# Charge at the Edges, Grease in the Middle: Substitutions on a Helical Minibinder

The chemical problem is a mixed surface. The target, a bacterial CENP-V/GFA domain-containing protein, offers an arginine at one edge of the site, acidic side chains at others, and between them a patch of leucine, valine and tryptophan, with exposed loop backbone alongside. A binder has to answer charge with opposite charge while keeping the middle greasy.

Every structure here is a computed model, and every effect on binding is a prediction from scoring such models, not a measurement.

Target sequence: MKGECFCTDIKFRITRPTLWCAHCHCSMCQRSHGAGVVTWVGCVEESVVIDDEKSRLEWFRSSEEAERGFCSNCGSSMFFRSGQWPSELHIARAMIAGNLDREPAGHAYYETHVEWMELNDQLPGRQ

Starting binder, 72 residues: SREELERMLEMVREERREYQEMLKEVKERIRRGGLSEEEEEELMDMLWMLAQGERMMRMMEDMVKQMLARLA

This is the structural model for those sequences.
Amino acid sequence: MKGECFCTDIKFRITRPTLWCAHCHCSMCQRSHGAGVVTWVGCVEESVVIDDEKSRLEWFRSSEEAERGFCSNCGSSMFFRSGQWPSELHIARAMIAGNLDREPAGHAYYETHVEWMELNDQLPGRQ
Amino acid sequence: SREELERMLEMVREERREYQEMLKEVKERIRRGGLSEEEEEELMDMLWMLAQGERMMRMMEDMVKQMLARLA
Repeated sequence: MKGECFCTDIKFRITRPTLWCAHCHCSMCQRSHGAGVVTWVGCVEESVVIDDEKSRLEWFRSSEEAERGFCSNCGSSMFFRSGQWPSELHIARAMIAGNLDREPAGHAYYETHVEWMELNDQLPGRQ
Repeated sequence: SREELERMLEMVREERREYQEMLKEVKERIRRGGLSEEEEEELMDMLWMLAQGERMMRMMEDMVKQMLARLA
């Protein structure tokens, strides 16, 4: 499983099965991605091999324990990591090319979902 | 009962801490290097299994917390 940012300067490979996939509706994901929802993929951090020869990957500290990784050339919001998930690197699903080894399993933080967009699935987490 | 749920919460938290300690040990072993490609692959497989175990304990902890909150 492979992915890249919009300008292709940052590339990555996922070398082990993913841990989980879910739709996040929290306001910080909405604001940081300019989107109504962000689908995340949880990976063991060491299983993600990042190729960034041009040193485009930068991290924004969005809270005390959390950082959001983005491309400084094209602006793609690609990664999330937090002390709350100390062994995990989270990857925006949209940055992964082609098929993933799992489908999204549910919704998180649905209480802040946007009213102007509907997801018509039967996944848990909608309260 | 509340008491049963509180005991379960402590058991889950303890098991979760054990996974976190094992994860730390395996990560440090990989970081030190000096491993063959085969040895590194085996440790990467172990790291994945331990991460799944820690995740399952996190999910169980959240479930028990929700059950306790409903009793309040």

Two binder helices make the contacts. On helix 1, Lys27 pairs with the target's Glu46. On helix 2, Glu41 and Asp45 form salt bridges with the target's Arg16, Trp48 covers Pro17, Leu19 and Val44, and Arg58 pairs with Glu88. Each mutant is compared with the running best, which for now is this start. Try guessing at each heading.

## Arg16Gln, Asp45Phe, Ala51Glu and Arg55Tyr

The Arg16Gln/Asp45Phe/Ala51Glu/Arg55Tyr mutant is predicted to lose a great deal of affinity for the target. In the running best, the binder's own Arg16 only grazes Gln84, Asp45 pairs with the target's Arg16, Ala51 sits on Leu19, and Arg55 lies over Trp20. The mutant's model is too uncertain to read new contacts. Losing Asp45's charge and placing an acid on Leu19 are plausible culprits, but four substitutions arrive together. The start stays the running best.

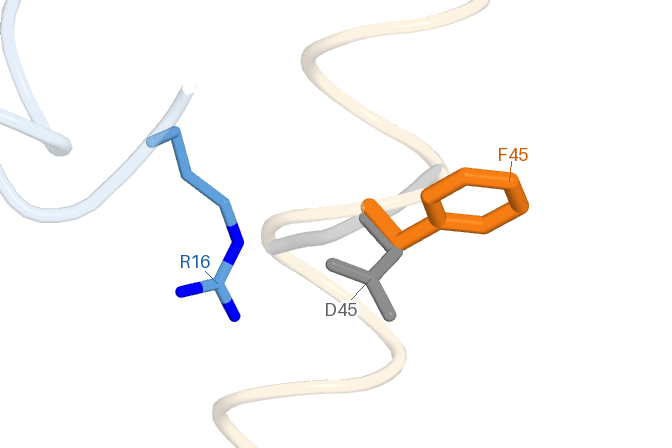
Asp45Phe near the target's Arg16, laid onto the earlier design's pose: old side chain gray, new one orange, target residues blue. The close-ups each come from a single predicted structure, whose polar contacts are dashed; the discussion ignores those that don't recur across predictions.

## Gln20Thr and Arg55His

In terms of binding, Gln20Thr with Arg55His is predicted to be an improvement over the running best. Residue 20, on helix 1, has no lasting contact before or after. On helix 2, His55 still covers Trp20, as Arg55 did. Elsewhere, Trp48 gains Arg16 but leaves Leu19, and Lys27 leaves Ser87. An aromatic ring on Trp20 may suit the site, though the pair isn't separated. This mutant becomes the running best.

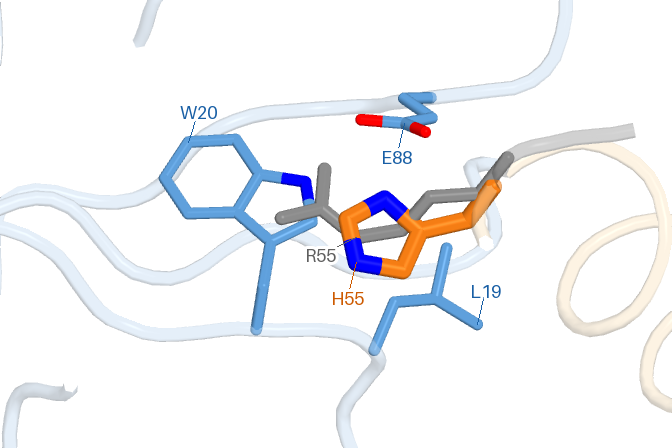
Arg55His, with the target's Leu19, Trp20 and Glu88.

## Lys27Arg and Asp45Tyr

Lys27Arg plus Asp45Tyr weakens predicted binding. Arg27 keeps Glu46 and the hydrogen bond to Pro86's backbone, and adds a salt bridge with Glu45. Tyr45, though, only just reaches Arg16, where Asp45 had a salt bridge, and Glu41's backbone hydrogen bond to Arg16 goes too. The likelier problem is the lost negative charge at 45, but the pair is tested as one. The running best is unchanged.

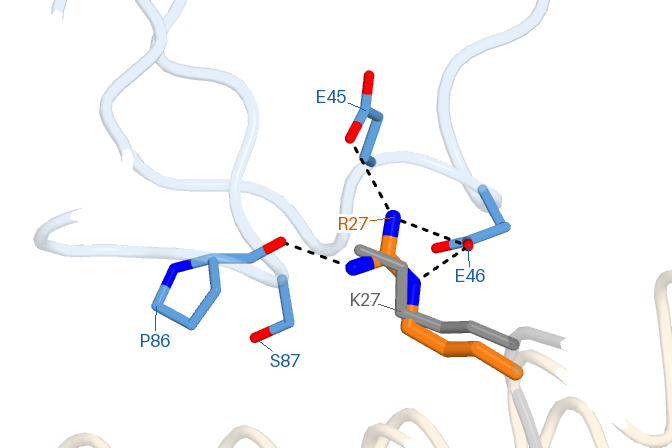
Lys27Arg, with the target's Glu45, Glu46, Pro86 and Ser87.

## His55Phe and Arg58Lys

Taken as a pair, His55Phe and Arg58Lys appear to disfavor binding, by prediction. Phe55 still covers Trp20. Lys58 still lies against Trp85 but loses the salt bridge with Glu88, which may be the cost. Around them, Ala51 trades Leu19 for Val44, Leu23 leaves Ser87, and Lys27 gains a hydrogen bond to Ser87. The mutant is set aside.

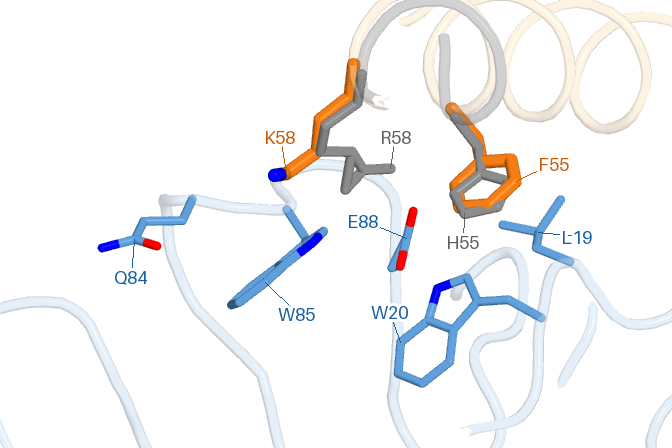
His55Phe and Arg58Lys, with the target's Leu19, Trp20, Gln84, Trp85 and Glu88.

## Lys27Thr, Glu41Asp, Asp45Gln and His55Phe

The Lys27Thr/Glu41Asp/Asp45Gln/His55Phe mutant is expected to lose affinity for the target, and by a wide margin. Before the change, Lys27 answers Glu46 while Glu41 and Asp45 answer Arg16. Thr27 and Gln45 carry no charge, so pairing probably suffers at both edges. The new pose is too unsure to confirm that, and the running best holds.

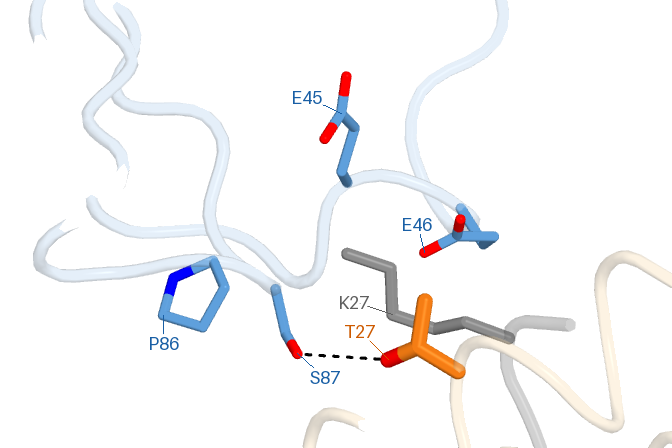
Lys27Thr, with the target's Glu45, Glu46, Pro86 and Ser87.

## Met44Glu and Ala51Ser

In terms of binding, Met44Glu with Ala51Ser is predicted to be a long step backward from the running best. Met44 rests on Glu46 and Ser47; Ala51 rests on Leu19. Glu44 would set an acid beside the target's acid, and like charges repel. That is the natural suspect, but no reliable pose emerges and Ser51 came along too. The running best stays.

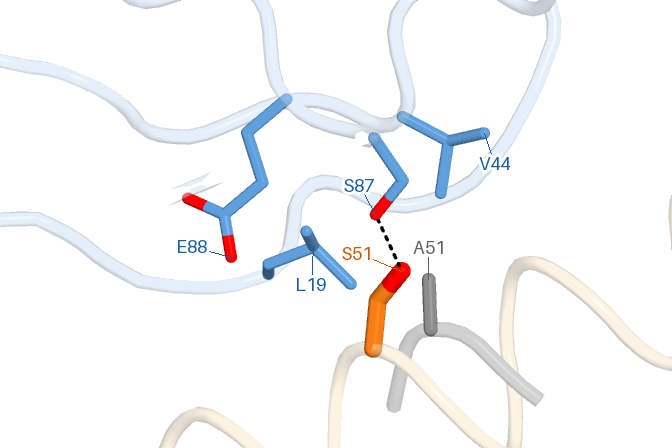
Ala51Ser, with the target's Leu19, Val44, Ser87 and Glu88.

## Glu41Asp, Met44Arg, Leu47Val and Glu54Lys

Together, Glu41Asp, Met44Arg, Leu47Val and Glu54Lys greatly weaken predicted binding. Leu47 normally covers Val44 and Glu46, and Glu54 sits uncomfortably near Glu88, another acid. On paper, Lys54 should ease that clash and Arg44 could attract Glu46. Neither rescues the mutant, and without a dependable pose the contacts can't say why. It isn't carried forward.

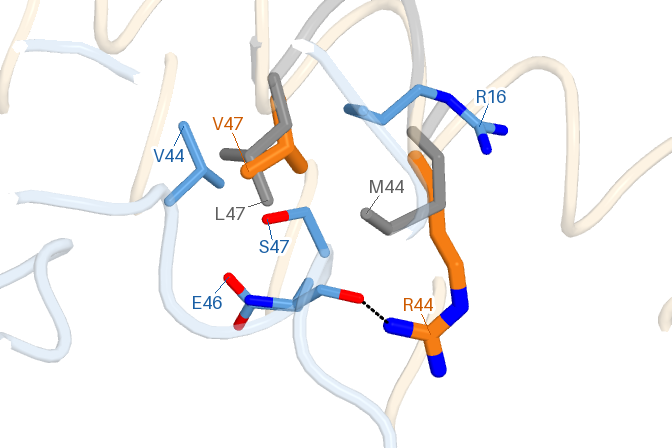
Met44Arg and Leu47Val, with the target's Arg16, Val44, Glu46 and Ser47.

## Leu47Arg, His55Trp and Arg58Met

Taken as a set, Leu47Arg, His55Trp and Arg58Met appear to disfavor binding strongly, by prediction. Arg47 would put a charge where leucine covers Val44, and Met58 can't pair with Glu88. Either could hurt; the model, lacking a settled pose, doesn't choose between them. The running best remains.

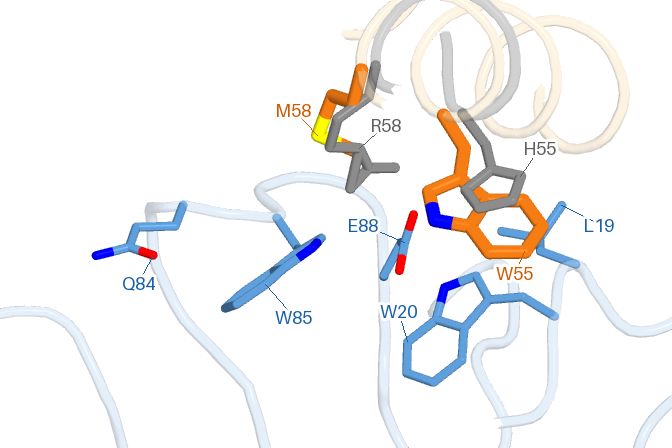
His55Trp and Arg58Met, laid onto the earlier design's pose, with the target's Leu19, Trp20, Gln84, Trp85 and Glu88.

## Lys27Arg, Met44Leu, Trp48Tyr and His55Arg

The Lys27Arg/Met44Leu/Trp48Tyr/His55Arg mutant is predicted to keep the affinity of the running best. Arg27 pairs with both Glu45 and Glu46 but gives up Pro86's backbone. Leu44 keeps Glu46 and drops Ser47. Tyr48 exchanges Arg16 for Leu19, and its hydrogen bond moves from Pro17's backbone to Thr18's. Arg55 still covers Trp20. Gains and losses may simply offset. With no clear advantage, the mutant isn't adopted.

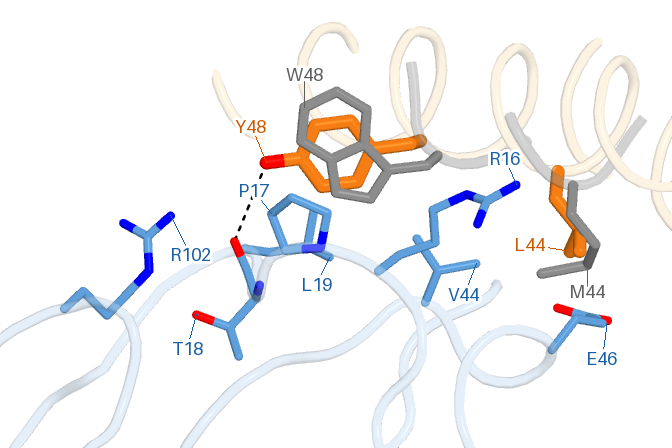
Trp48Tyr and Met44Leu, with target residues including Arg16, Pro17, Thr18, Leu19, Val44 and Glu46.

## Glu28Ser and Arg32Ala

In terms of binding, Glu28Ser with Arg32Ala is predicted to be neither a gain nor a loss relative to the running best. Both positions lie on helix 1 without a lasting target contact, before or after, so a flat result is unsurprising. The running best carries on.

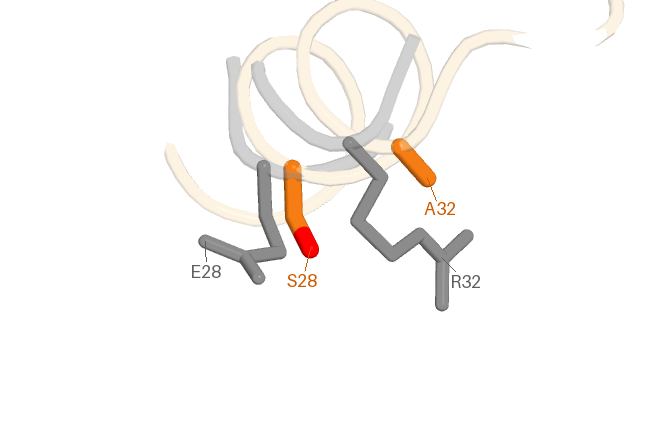
Glu28Ser and Arg32Ala, with no target residue close enough to be drawn.

## Glu41Leu and Trp48Tyr

Glu41Leu plus Trp48Tyr weakens predicted binding. Tyr48 keeps every contact Trp48 made: Arg16, Pro17, Val44 and the hydrogen bond to Pro17's backbone. Leu41 merely brushes Arg16, having lost both the salt bridge and the backbone hydrogen bond. Suspicion therefore falls on the missing acid, though Met44 also leaves Ser47 and Ala51 leaves Leu19. The running best stands.

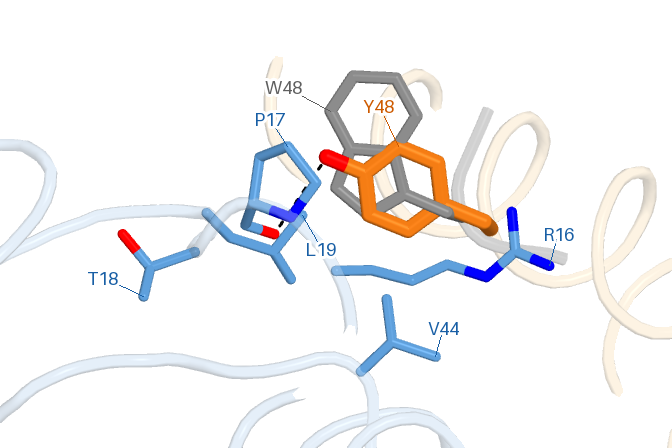
Trp48Tyr, with the target's Arg16, Pro17, Thr18, Leu19 and Val44.

## Met22Gln, Leu23Ile and Ala51Asn

Taken together, Met22Gln, Leu23Ile and Ala51Asn appear to disfavor binding by a large margin, again as a prediction. Met22 has no lasting contact, and Leu23Ile swaps one greasy side chain for another beside Ser87. Asn51 sets a polar group where alanine met Leu19, perhaps the harder change. The pose is too doubtful to test the idea, and the mutant is dropped.

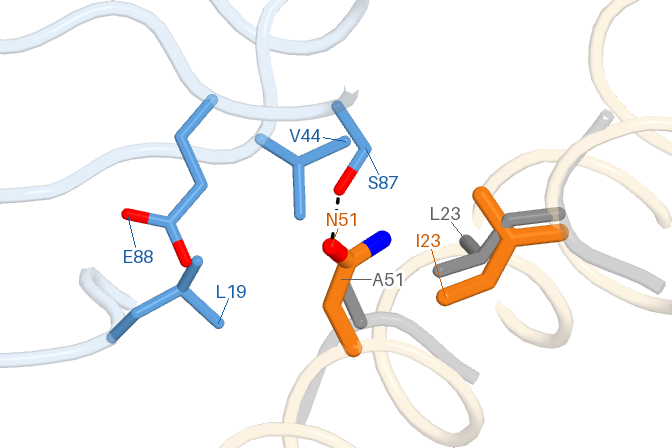
Ala51Asn and Leu23Ile, with the target's Leu19, Val44, Ser87 and Glu88.

## Leu23Met, His55Trp and Arg58Glu

The Leu23Met/His55Trp/Arg58Glu mutant is expected to lose much of its affinity for the target. Arg58 pairs with Glu88 and lies on Trp85. Glu58 would turn that attraction into repulsion, a likely contributor, although three substitutions share the result and no firm pose appears. The running best is kept.

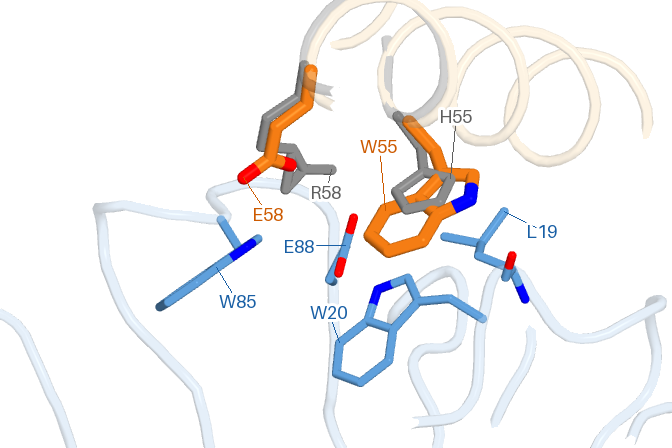
His55Trp and Arg58Glu, laid onto the earlier design's pose, with the target's Leu19, Trp20, Trp85 and Glu88.

## Leu23Ile, Lys27Arg and Met44Leu

In terms of binding, Leu23Ile, Lys27Arg and Met44Leu together are predicted to be an improvement over the running best. Arg27 pairs with Glu45 as well as Glu46, touches Ser87, and keeps its hydrogen bond to Pro86's backbone. Leu44 stays on Glu46 but leaves Ser47; Ile23 hardly meets Ser87; Arg58 comes off Trp85. The second salt bridge may help, but no single substitution is isolated. This mutant is the new running best.

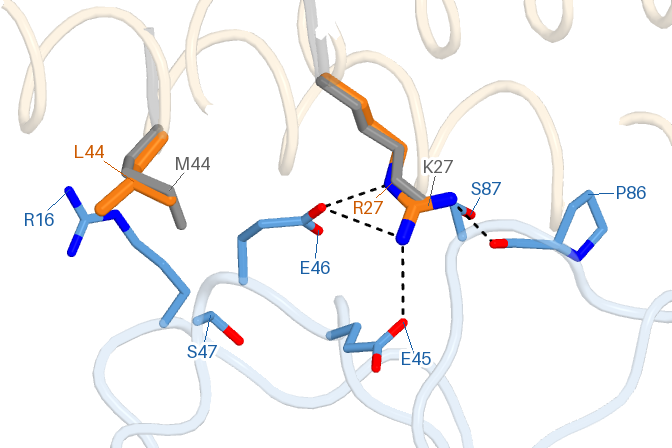
Lys27Arg and Met44Leu, with the target's Arg16, Glu45, Glu46, Ser47, Pro86 and Ser87.

## Glu41Ile, Leu44Lys, Asp45Met and Trp48Ile

Glu41Ile, Leu44Lys, Asp45Met and Trp48Ile together greatly weaken predicted binding. Both acids facing Arg16 disappear, and Trp48's broad aromatic surface goes with them. Losing the charge pairing is a reasonable explanation, but the pose is unreliable and the effects can't be divided. The running best stays.

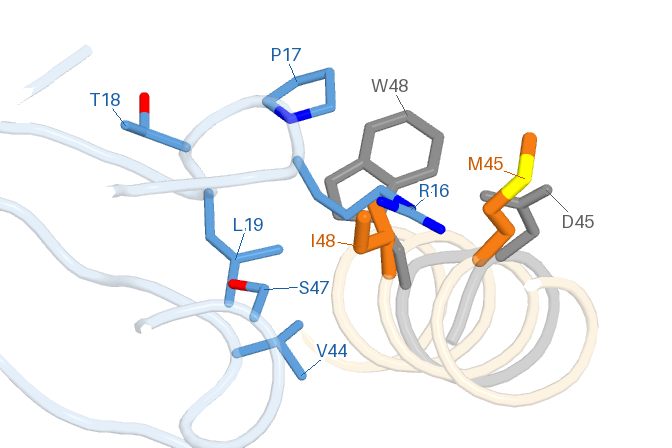
Trp48Ile and Asp45Met, laid onto the earlier design's pose, with the target's Arg16, Pro17, Thr18, Leu19, Val44 and Ser47.

## Arg17Ala, Ala51Thr and Gln66Glu

Taken as a set, Arg17Ala, Ala51Thr and Gln66Glu appear to disfavor binding, by prediction. Yet Thr51 keeps Leu19, adds Val44 and hydrogen-bonds to Ser87. Gln52, Glu54 and Arg58 gain contacts with Leu19, Pro86 and Trp85, while Arg27 loses Pro86's backbone. Residues 17 and 66 have no lasting contacts. The contacts don't explain the drop, and the running best is unchanged.

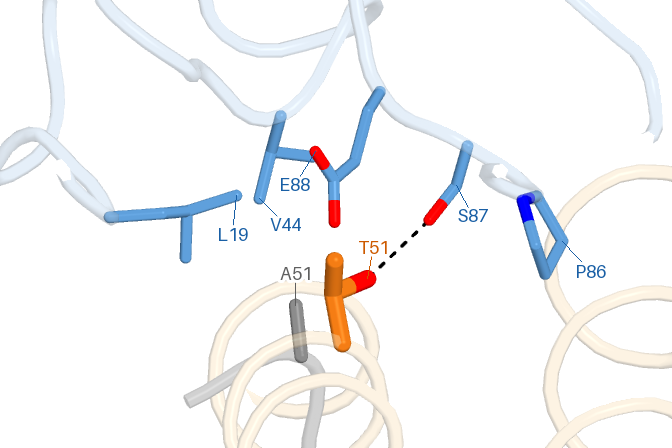
Ala51Thr, with the target's Leu19, Val44, Pro86, Ser87 and Glu88.

## Glu14Arg, Glu28Ala and Ala51Thr

The Glu14Arg/Glu28Ala/Ala51Thr mutant is predicted to lose affinity for the target. Thr51 again gains Val44 and the hydrogen bond to Ser87, now with Glu88 as well, and Arg27 again loses Pro86's backbone. Residues 14 and 28 touch nothing steadily. Here too the contacts leave the result unexplained, and the mutant goes no further.

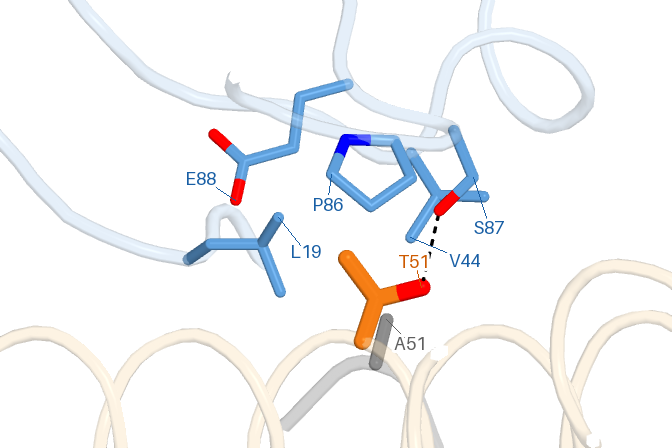
Ala51Thr in this mutant, with the target's Leu19, Val44, Pro86, Ser87 and Glu88.

## Ala51Thr, Gln52Ala, Glu54Asn and Lys65Met

In terms of binding, Ala51Thr, Gln52Ala, Glu54Asn and Lys65Met together are predicted to be an improvement over the running best. Thr51 meets Val44, Ser87 and Glu88, with a hydrogen bond to Ser87. Ala52 still skims Leu19, and residue 65 makes no lasting contact. Asn54 takes an acid away from Glu88, which may relieve repulsion. His55 gains a hydrogen bond to Glu88 and Trp48 regains Leu19; Arg58 swaps its Glu88 salt bridge for a hydrogen bond to Gln84's backbone. Arg27 loses Pro86's backbone here too, so that loss alone doesn't decide the outcome. This mutant becomes the running best.

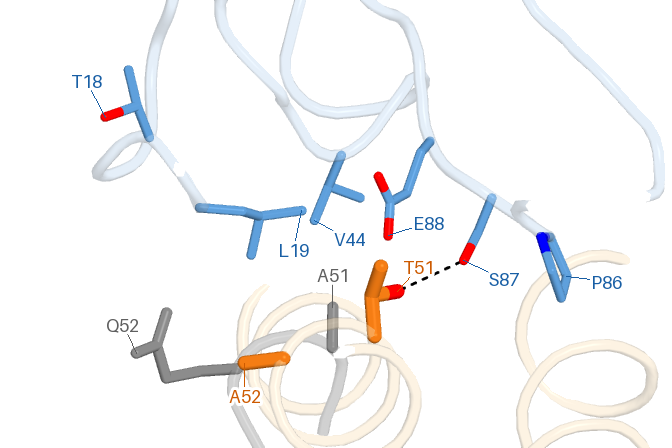
Ala51Thr and Gln52Ala, with the target's Thr18, Leu19, Val44, Pro86, Ser87 and Glu88.

## The design that remains

That last mutant is the overall best, predicted to bind far better than the start.

Final binder: SREELERMLEMVREERREYTEMIKEVRERIRRGGLSEEEEEELLDMLWMLTAGNHMMRMMEDMVMQMLARLA

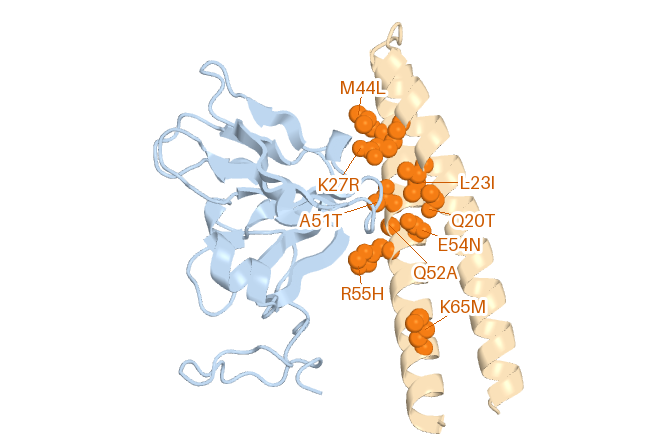
The whole final complex, target pale blue and binder pale orange, with side chains that differ from the start as orange spheres.

## What this target wants from a binder

The predictions favor acids at 41 and 45, facing the target's Arg16. Every mutant that removes either charge does worse, though never as a lone substitution. Shortening Glu41 to Asp also appears only in losing mutants.

Position 27 wants a positive charge near Glu45 and Glu46. Arginine reaches both, but its mutants variously lose, tie and gain, so its partners matter.

In the middle, keep 44 and 47 greasy. Leucine is favored at both; charged side chains at either appear only in large predicted losses. Position 48 wants a broad aromatic: tryptophan is the safe choice, tyrosine looks tolerable, and isoleucine appears only in a heavy loss.

At 55, histidine does well over Trp20, arginine is tolerated in one mutant, and phenylalanine, tyrosine and tryptophan appear only in losing company. At 58, keep arginine; lysine, methionine and glutamate all accompany losses.

Position 51 needs the most caution. Threonine gains once and loses twice, while serine, asparagine and glutamate coincide with large losses. Near Glu88, avoid adding acids; Asn54 fits that advice, but its benefit isn't isolated.